Fitting a nanobody to a fimbrial adhesion domain

The site on this target, a fimbrial-type adhesion domain-containing protein, poses a problem of mixed chemistry. Its strands display isoleucine and valine, which call for nonpolar partners. The loops beside them combine proline and leucine with small polar residues, an aspartate and backbone groups that can form hydrogen bonds. A binder has to cover the greasy parts while making up for the water it displaces from the polar ones.

The target sequence is: MKIRHKKLLILTLLCWNVFSADSVTMGVTGNIVASPCIFNGGNSNLDVNLGDIQATNMATPGSSSDPVPFNLLFTNCPAGTRSVTASFIGTPDPLAGPDYYLNSGTATNVAVAMSEAGSGVLKGTGSSITHNIAADRTATLAMQASVKSVSGGATPGSVSAVVVMTLQYN

The starting nanobody is: QVQLQESGGGLVQPGGSLRLSCAASGSISSIYSMGWYRQVPGKERELVATILNSGLTKFADSARGRFTISRGNAKNTVYLQMNNLKPEDTAVYYCWSLLLADGPEQTWGQGTQVTVSS

A model of the two together, with the target as the first chain:
């Protein structure tokens, strides 16, 4: 019988506004295939704070907030581990599409985007990234998060999304 | 392990209504969200509606104003009320769920056929 060791890591994207602030925790879980690295210094919760975003900057259809960078940091990778694959699962936004995550907060007409930094490639539900382990036995996946308003007319409120990350080591 | 069972599909005339049901069984305590997708043969599945454990709901633009999504009292059942049905709503409808437990689990139902024709 195969035993799967799953650890729930919740990545929460926190957006502050004039009226309220919430904490967002990204969920990260892993299947052990090869010997694992240490993710996020051993902390299973990675919170990304989007800061305050002016509703007027989200008024026009297709508006996006300025991206907030963050890293998925892997350290102390055993010598037999050559790469890490991060797979992302969350609730997609039906209007913006599966490249975007549904906002569980109170702001309306917004969705949450997560993407690779630099390239801007969206990492919606079902997407993945594979990254090689460096000689110093680390890997850094450079990411960014932002808010998207397909319809425009975003209303003030909180922005929150849960993204569960599954890790596989090769 | 969660299994999803859809019911309530069938044949209906344009303008009619159907109510789809999705019952979850197994390790259901950690269900975070559920939703409905649909698929027309030869096309990719598309998301129709989502409901979170908080009760927050959202809809694709094609469903907005005509469909509603709700949860039963036991929170292991999700309903999609489909009103003012159109021929373009003809598809196989799939229930989907996301669980947050000891690891991510998403599951799909087997699908239920909805046919809207005169």
């Amino acid at each position: 019988m195969k035993i799967r060791h799953k650890k729930l890591l919740i990545l929460t994207l926190l957006c502050w506004n004039v009226f309220s602030a919430d904490s967002v925790t990204m969920g990260v879980t892993g299947n052990i295939v090869a010997s694992p690295c240490i993710f996020n210094g051993g902390n299973s919760n990675l919170d990304v704070n989007l800061g305050d975003i002016q509703a007027t900057n989200m008024a026009t259809p297709g508006s996006s907030s300025d991206p907030v960078p963050f890293n998925l940091l892997f350290t102390n990778c055993p010598a037999g581990t050559r790469s890490v694959t991060a797979s992302f699962i969350g609730t997609p936004d039906p209007l913006a599409g599966p490249d975007y995550y549904l906002n569980s907060g109170t702001a309306t007409n917004v969705a949450v985007a997560m993407s690779e930094a630099g390239s801007g490639v969206l990492k919606g539900t079902g997407s993945s990234i594979t990254h090689n382990i460096a000689a110093d036995r680390t890997a850094t996946l450079a990411m960014q998060a932002s808010v998207k308003s397909v319809s425009g007319g975003a209303t003030p409120g909180s922005v929150s999304a849960v993204v569960v990350m599954t890790l596989q080591y090769n | 392990q969660v299994q999803l069972q859809e019911s309530g599909g069938g044949l209906v005339q344009p303008g009619g209504s159907l109510r789809l049901s999705c019952a979850a069984s197994g390790s259901i305590s950690s269900i975070y969200s559920m939703g409905w997708y649909r698929q027309v043969p030869g096309k990719e599945r598309e998301l129709v509606a989502t409901i979170l454990n908080s009760g927050l709901t959202k809809f694709a633009d094609s469903a907005r104003g005509r469909f509603t999504i709700s949860r039963g009292n036991a929170k292991n059942t999700v309903y999609l009320q489909m009103n003012n049905l159109k021929p373009e709503d003809t598809a196989v409808y799939y229930c989907w769920s996301l669980l947050l437990a000891d690891g991510p689990e998403q599951t799909w139902g087997q699908g239920t056929q909805v046919t809207v024709s005169s």

Residues are numbered sequentially along each chain, not by an antibody scheme. Every structure and binding outcome here comes from computation, and none has been measured.

In the starting model, the nanobody's Y32 in CDR1 and L98, L100 and Q106 in CDR3 cover a strand patch around target I89, V162 and V164. Its S33 hydrogen-bonds to target T91. CDR2 and nearby framework residues meet the target loops, where binder K58 forms a salt bridge with D93 and a hydrogen bond to the backbone of V110. Each round mutates the template, meaning the best design so far, and is compared with it.

Round 1 makes Q106E in CDR3, and predicted affinity increases sharply. The glutamate lies against target I89 just as the glutamine did, and binder W96 gains a contact with target T91. The mutation adds a negative charge with little change in shape, but no salt bridge to the target appears, so the contacts do not explain the size of the gain. E106 enters the template.

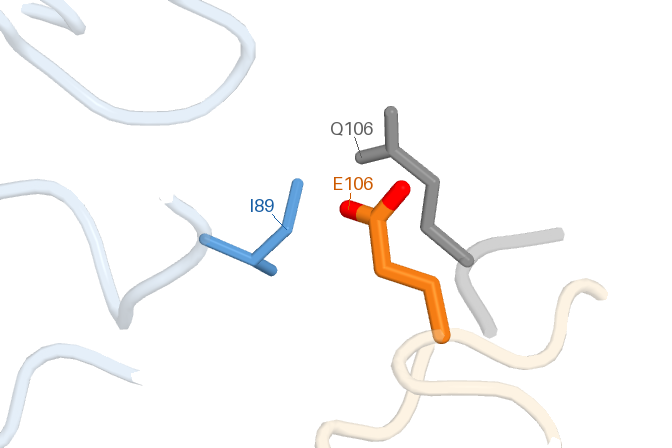
Q106E beside target I89, with the old side chain in gray, the new one in orange and target residues in blue, as in all the close-ups. These views use one predicted model apiece and draw its polar contacts as dashes; the text counts only contacts that most of the models share.

Round 2 combines T50S in CDR2 with L98P and L99Y in CDR3, and the variant ranks far worse. In the template, T50 touches target T91, L98 rests on G90 and V164, and L99 only grazes L8 and V164. The variant cannot be placed reliably on the target, so there are no new contacts to read. Proline removes much of the leucine's reach and constrains the backbone, making it a plausible cause, though any of the three could contribute. The template stays.

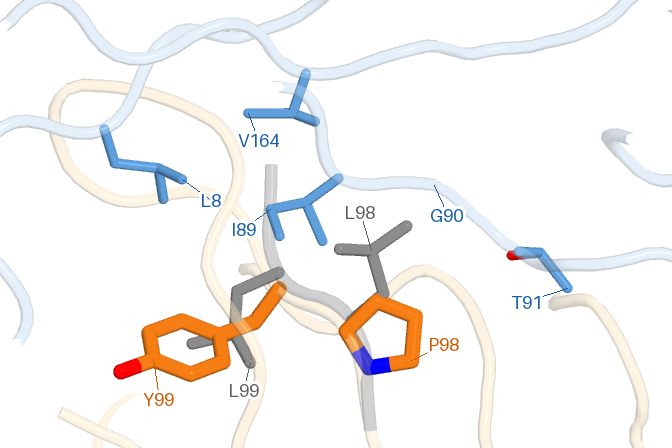
L98P and L99Y laid onto the template's pose, with target L8, I89, G90, T91 and V164.

Round 3 brings together Y32S in CDR1 and L56Y and F59M in CDR2. This design is predicted to bind much worse and is dropped. Y32 had covered target V162, L56 had leaned on S104, and F59 had only brushed P94. No dependable binding geometry emerges for the variant. Serine would leave a hydrophobic valine less covered, and tyrosine would add bulk beside a loop, but their effects cannot be separated.

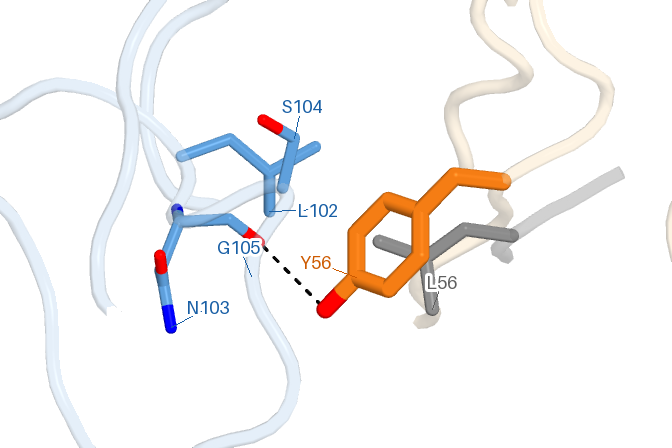
L56Y beside target L102, N103, S104 and G105.

Round 4 makes A101G in CDR3, which ranks better. The alanine had only a marginal contact with target L8, and the glycine has no consistent target contact. Glycine permits backbone angles that other residues disfavor, so it may let CDR3 settle more comfortably, though the contacts themselves offer no explanation. G101 is carried forward.

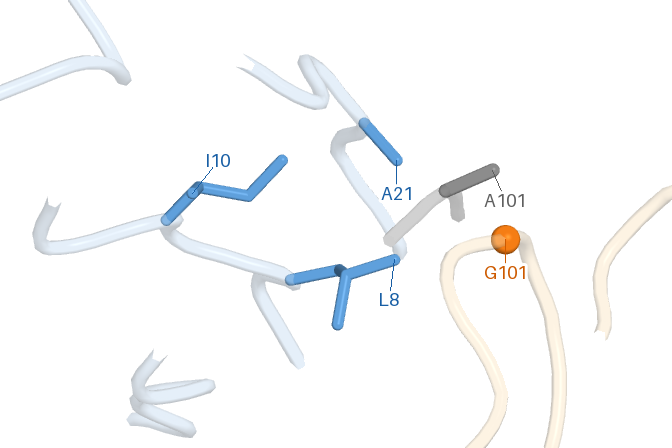
A101G with target L8, I10 and A21.

Round 5 introduces L52I and L56K in CDR2 together with E105S in CDR3, and predicted affinity increases. I52 keeps the contact with target S104 but gives up L102, which binder T50 now touches, while binder S33 adds packing against T91. S105 stays on target I89 and V164 but does not reach T166 as the glutamate did.

The most striking change is at binder position 56. Where leucine simply lay against S104, lysine rests on N103 and hydrogen-bonds to the backbone of N103, G105 and A107. A flexible chain tipped with an ammonium group is well suited to a loop's carbonyl oxygens. Taking a carboxylate off the hydrophobic strand patch might also help. The gain belongs to the three mutations as a set, and all join the template.

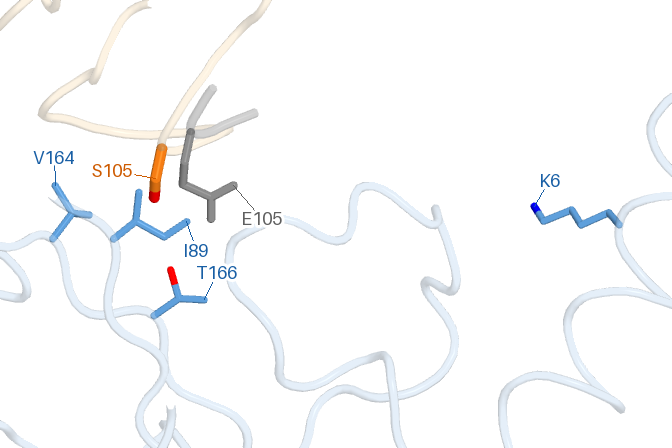
E105S with target K6, I89, V164 and T166.

Round 6 makes I52S, and the design ranks far worse. Serine still touches target S104, but binder A60, in the framework, loses its contact with P94. Touching the same residue is evidently not enough: the isoleucine's nonpolar bulk probably helps seat CDR2 against the target loops. I52 is retained.

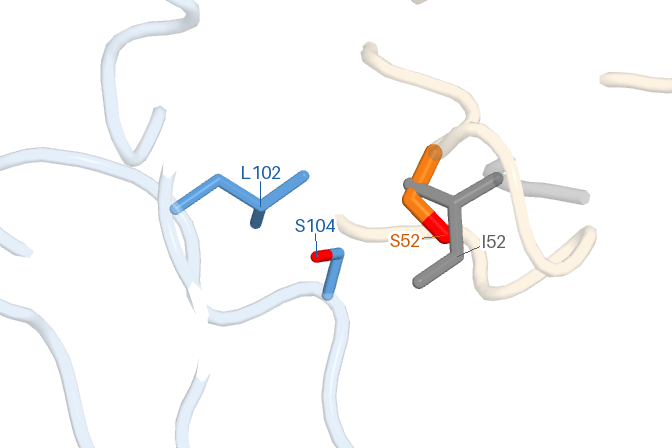
I52S beside target L102 and S104.

In round 7, Y32E, I52F and F59S together lower predicted affinity steeply. The template uses Y32 against target V162 and I52 against S104, while F59 skims P94 and L95. The variant has no trustworthy placement. A charge beside a valine, a large ring in place of isoleucine and the loss of an aromatic side chain are all possible liabilities, and none is kept.

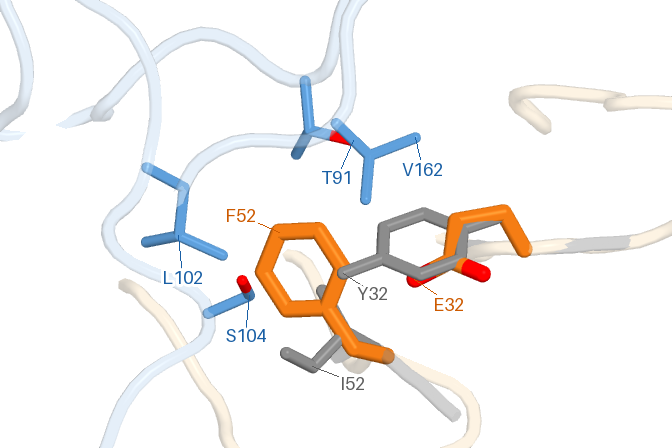
I52F and Y32E laid onto the template's pose, with target T91, L102, S104 and V162.

Round 8 makes L98Y alone, which is predicted to bind far worse. Binder L98 sits on target I89, G90 and V164, and with tyrosine there the model no longer settles on a convincing complex. That surface is largely nonpolar, so the tyrosine may be too long or may bury its hydroxyl without a partner. The template keeps leucine.

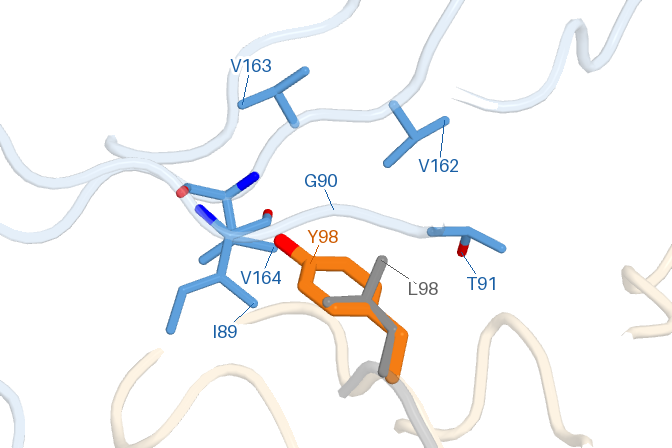
L98Y laid onto the template's pose, with target I89, G90, T91, V162, V163 and V164.

Round 9 makes Y32L, and predicted affinity decreases sharply. Leucine still meets target V162, but farther away binder T50 loses P94 and L102, and A60 loses P94. Hydrophobic character alone therefore seems insufficient here. The tyrosine ring may set the angle at which the whole nanobody sits, an idea also compatible with the earlier serine and glutamate variants. Y32 stays.

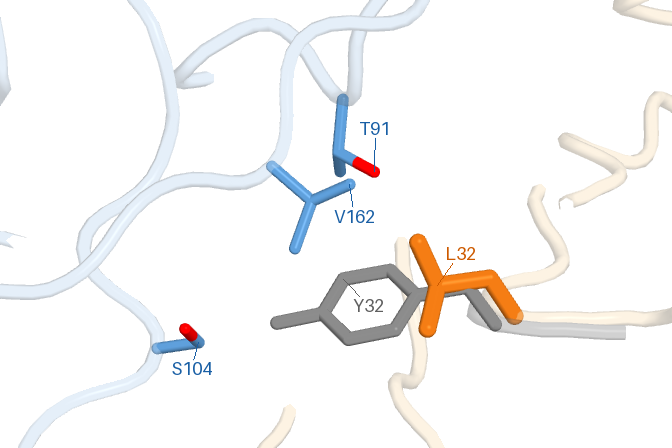
Y32L with target T91, S104 and V162.

Round 10 changes CDR3 with L98K, L100F and S105A, and the result ranks far below the template. All three original residues touch the strand patch: L98 at target I89, G90 and V164, L100 at V162, and S105 at I89 and V164. The variant's position on the target is too uncertain to assign contacts. Burying a lysine's charge against nonpolar side chains is a likely cost, although the other mutations are not tested alone. The set is discarded.

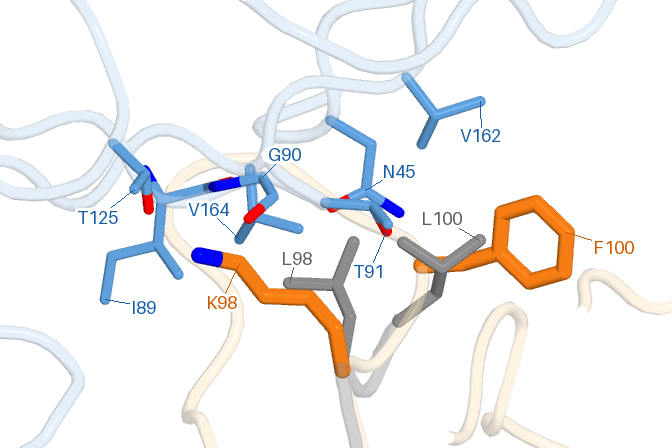
L98K and L100F laid onto the template's pose, with target N45, I89, G90, T91, T125, V162 and V164.

Round 11 tries I52L and T57A in CDR2 with P104A in CDR3, and the variant is predicted to bind worse. L52 reaches target T91 and L102 as well as S104, and binder position 57 has no stable target contact before or after. A104 touches target V164, which the proline did not, and binder W96 gains P92. However, binder S105 loses I89 and V164, perhaps because removing the neighboring proline reshapes CDR3. New contacts do not guarantee a better rank, and the template is unchanged.

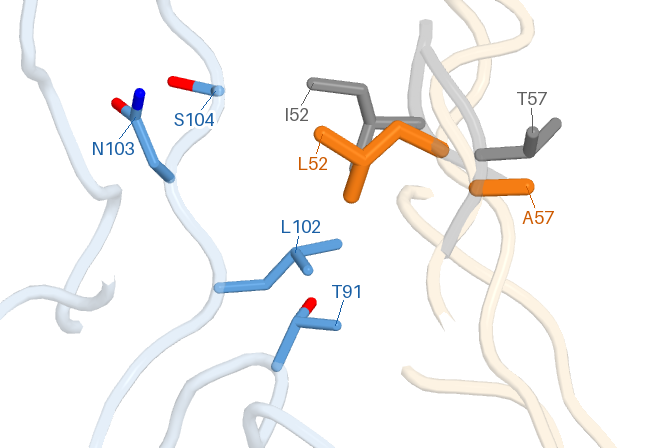
I52L and T57A with target T91, L102, N103 and S104.

Round 12 makes T50L, and predicted affinity decreases. Leucine keeps target T91 and P94 but loses L102. Binder S105 gains a hydrogen bond to T166, yet K56 loses its bond to the A107 backbone, K58 no longer packs against D93, and A60 leaves P94. The larger side chain appears to nudge CDR2 out of register with the loops, so T50 remains.

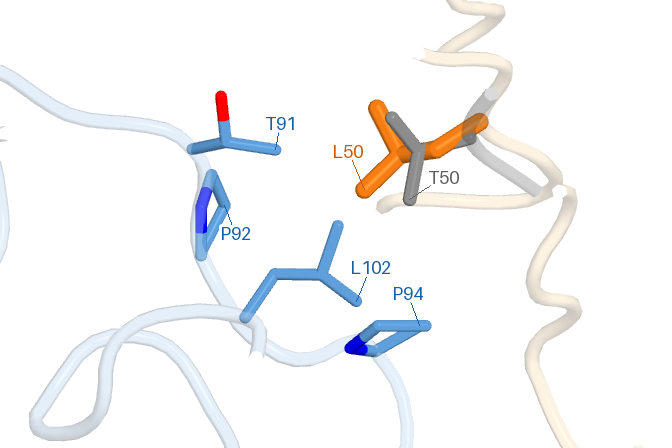
T50L with target T91, P92, P94 and L102.

Round 13 makes L98F, which ranks about the same as the template. Phenylalanine keeps target I89, G90 and V164 and adds V162, while binder W96 gains P92. The comparison with round 8 is instructive, because tyrosine differs only by a hydroxyl. A ring seems to fit here, which points to that hydroxyl's polarity or extra length as the tyrosine's problem. With no clear gain, L98 stays.

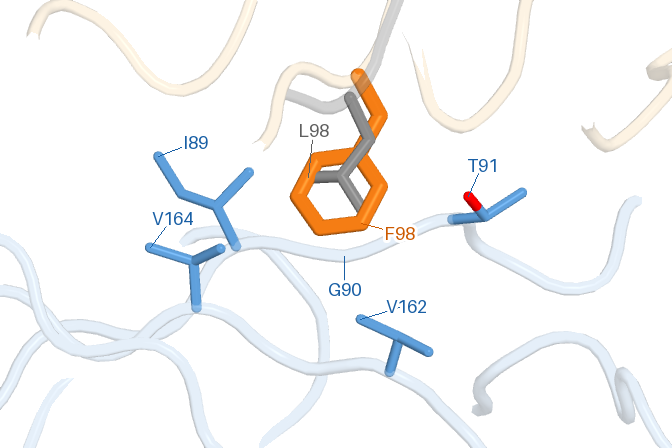
L98F with target I89, G90, T91, V162 and V164.

Round 14 makes S33T in CDR1, and predicted affinity is essentially unchanged. Threonine preserves both the hydrogen bond and the packing with target T91, as expected of another small hydroxyl-bearing residue. Binder W96 gains P92, while T50 loses P94 and L102. The extra methyl group brings no net benefit, and the template keeps serine.

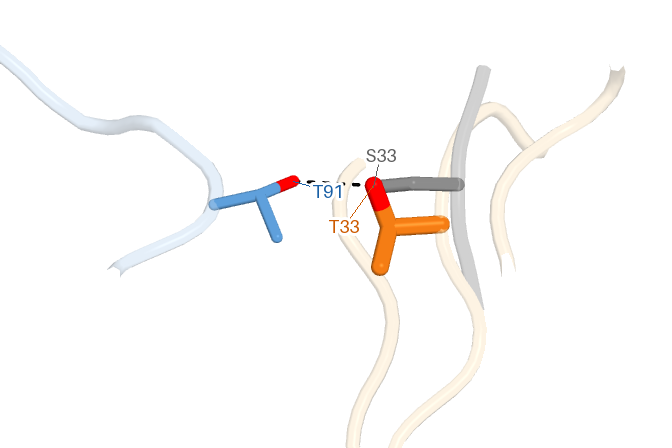
S33T beside target T91.

Round 15 makes W96Y in CDR3, and the design is predicted to bind far worse. The tryptophan lies against target T91, whereas the tyrosine variant yields no reliable complex. That modest contact hardly accounts for so large a loss. The broad indole ring may also support the neighboring binder loops in a way a single ring cannot. W96 is kept.

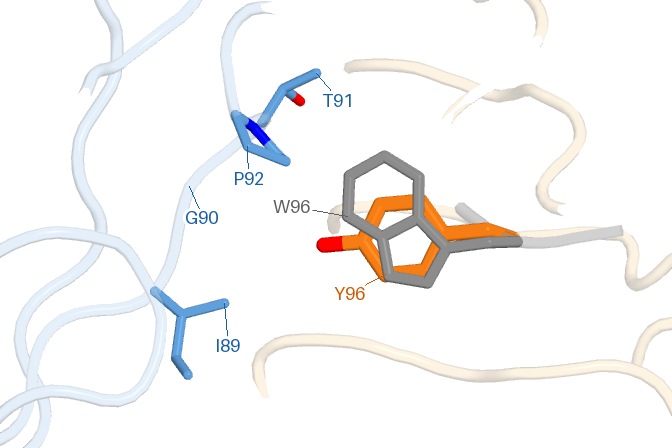
W96Y with target I89, G90, T91 and P92.

Round 16 makes I52V, which ranks worse. Valine, one carbon shorter, loses target S104 and makes only a glancing contact with L102. Together with the serine result, this suggests that the position needs both nonpolar bulk and enough reach. The template is left as it is.

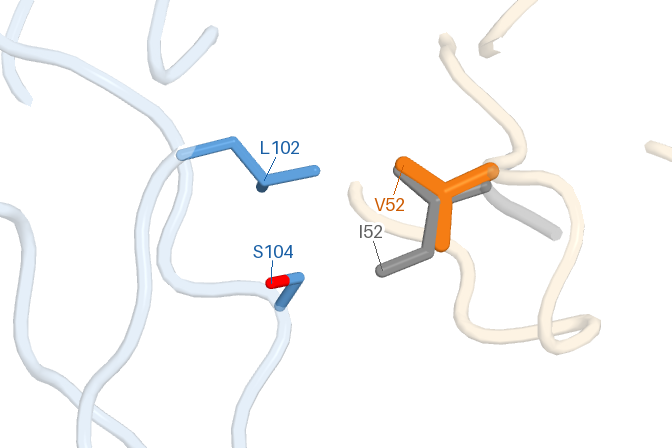
I52V beside target L102 and S104.

The best design overall is the template from round 5, carrying L52I, L56K, A101G, E105S and Q106E. It is predicted to bind far better than the starting nanobody, and its interface is modelled with confidence.

Its sequence is: QVQLQESGGGLVQPGGSLRLSCAASGSISSIYSMGWYRQVPGKERELVATIINSGKTKFADSARGRFTISRGNAKNTVYLQMNNLKPEDTAVYYCWSLLLGDGPSETWGQGTQVTVSS

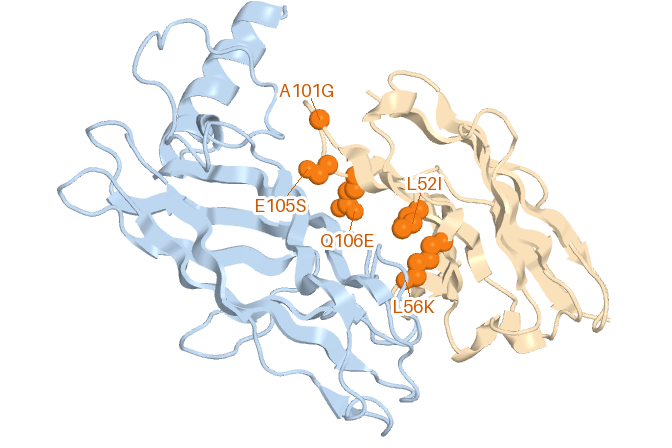
The whole final complex, with the target in pale blue, the binder in pale orange and side chains that differ from the start as orange spheres.

On the strand patch of target I89, V162 and V164, the predictions favor hydrophobic cover of a particular shape: tyrosine at binder position 32 and leucine or phenylalanine at 98, accompanied by L100 and S105. They also favor glutamate over glutamine at 106 and glycine over alanine at 101, for reasons the contacts leave open. Around target T91, they favor serine or threonine at 33, tryptophan at 96 and a compact threonine at 50.

Along the target loops, the favored design places isoleucine at 52 against S104 and uses lysines to meet polar groups: K56 for the backbone of N103, G105 and A107, and K58 for D93 and the V110 backbone. Framework residues L47, A60 and D61 cover P92, P94 and L95. The lysines' roles rest on modelled contacts, since neither is changed on its own. The predictions argue against shrinking positions 32, 52 or 96, enlarging position 50 to leucine, or placing a polar tip at 98.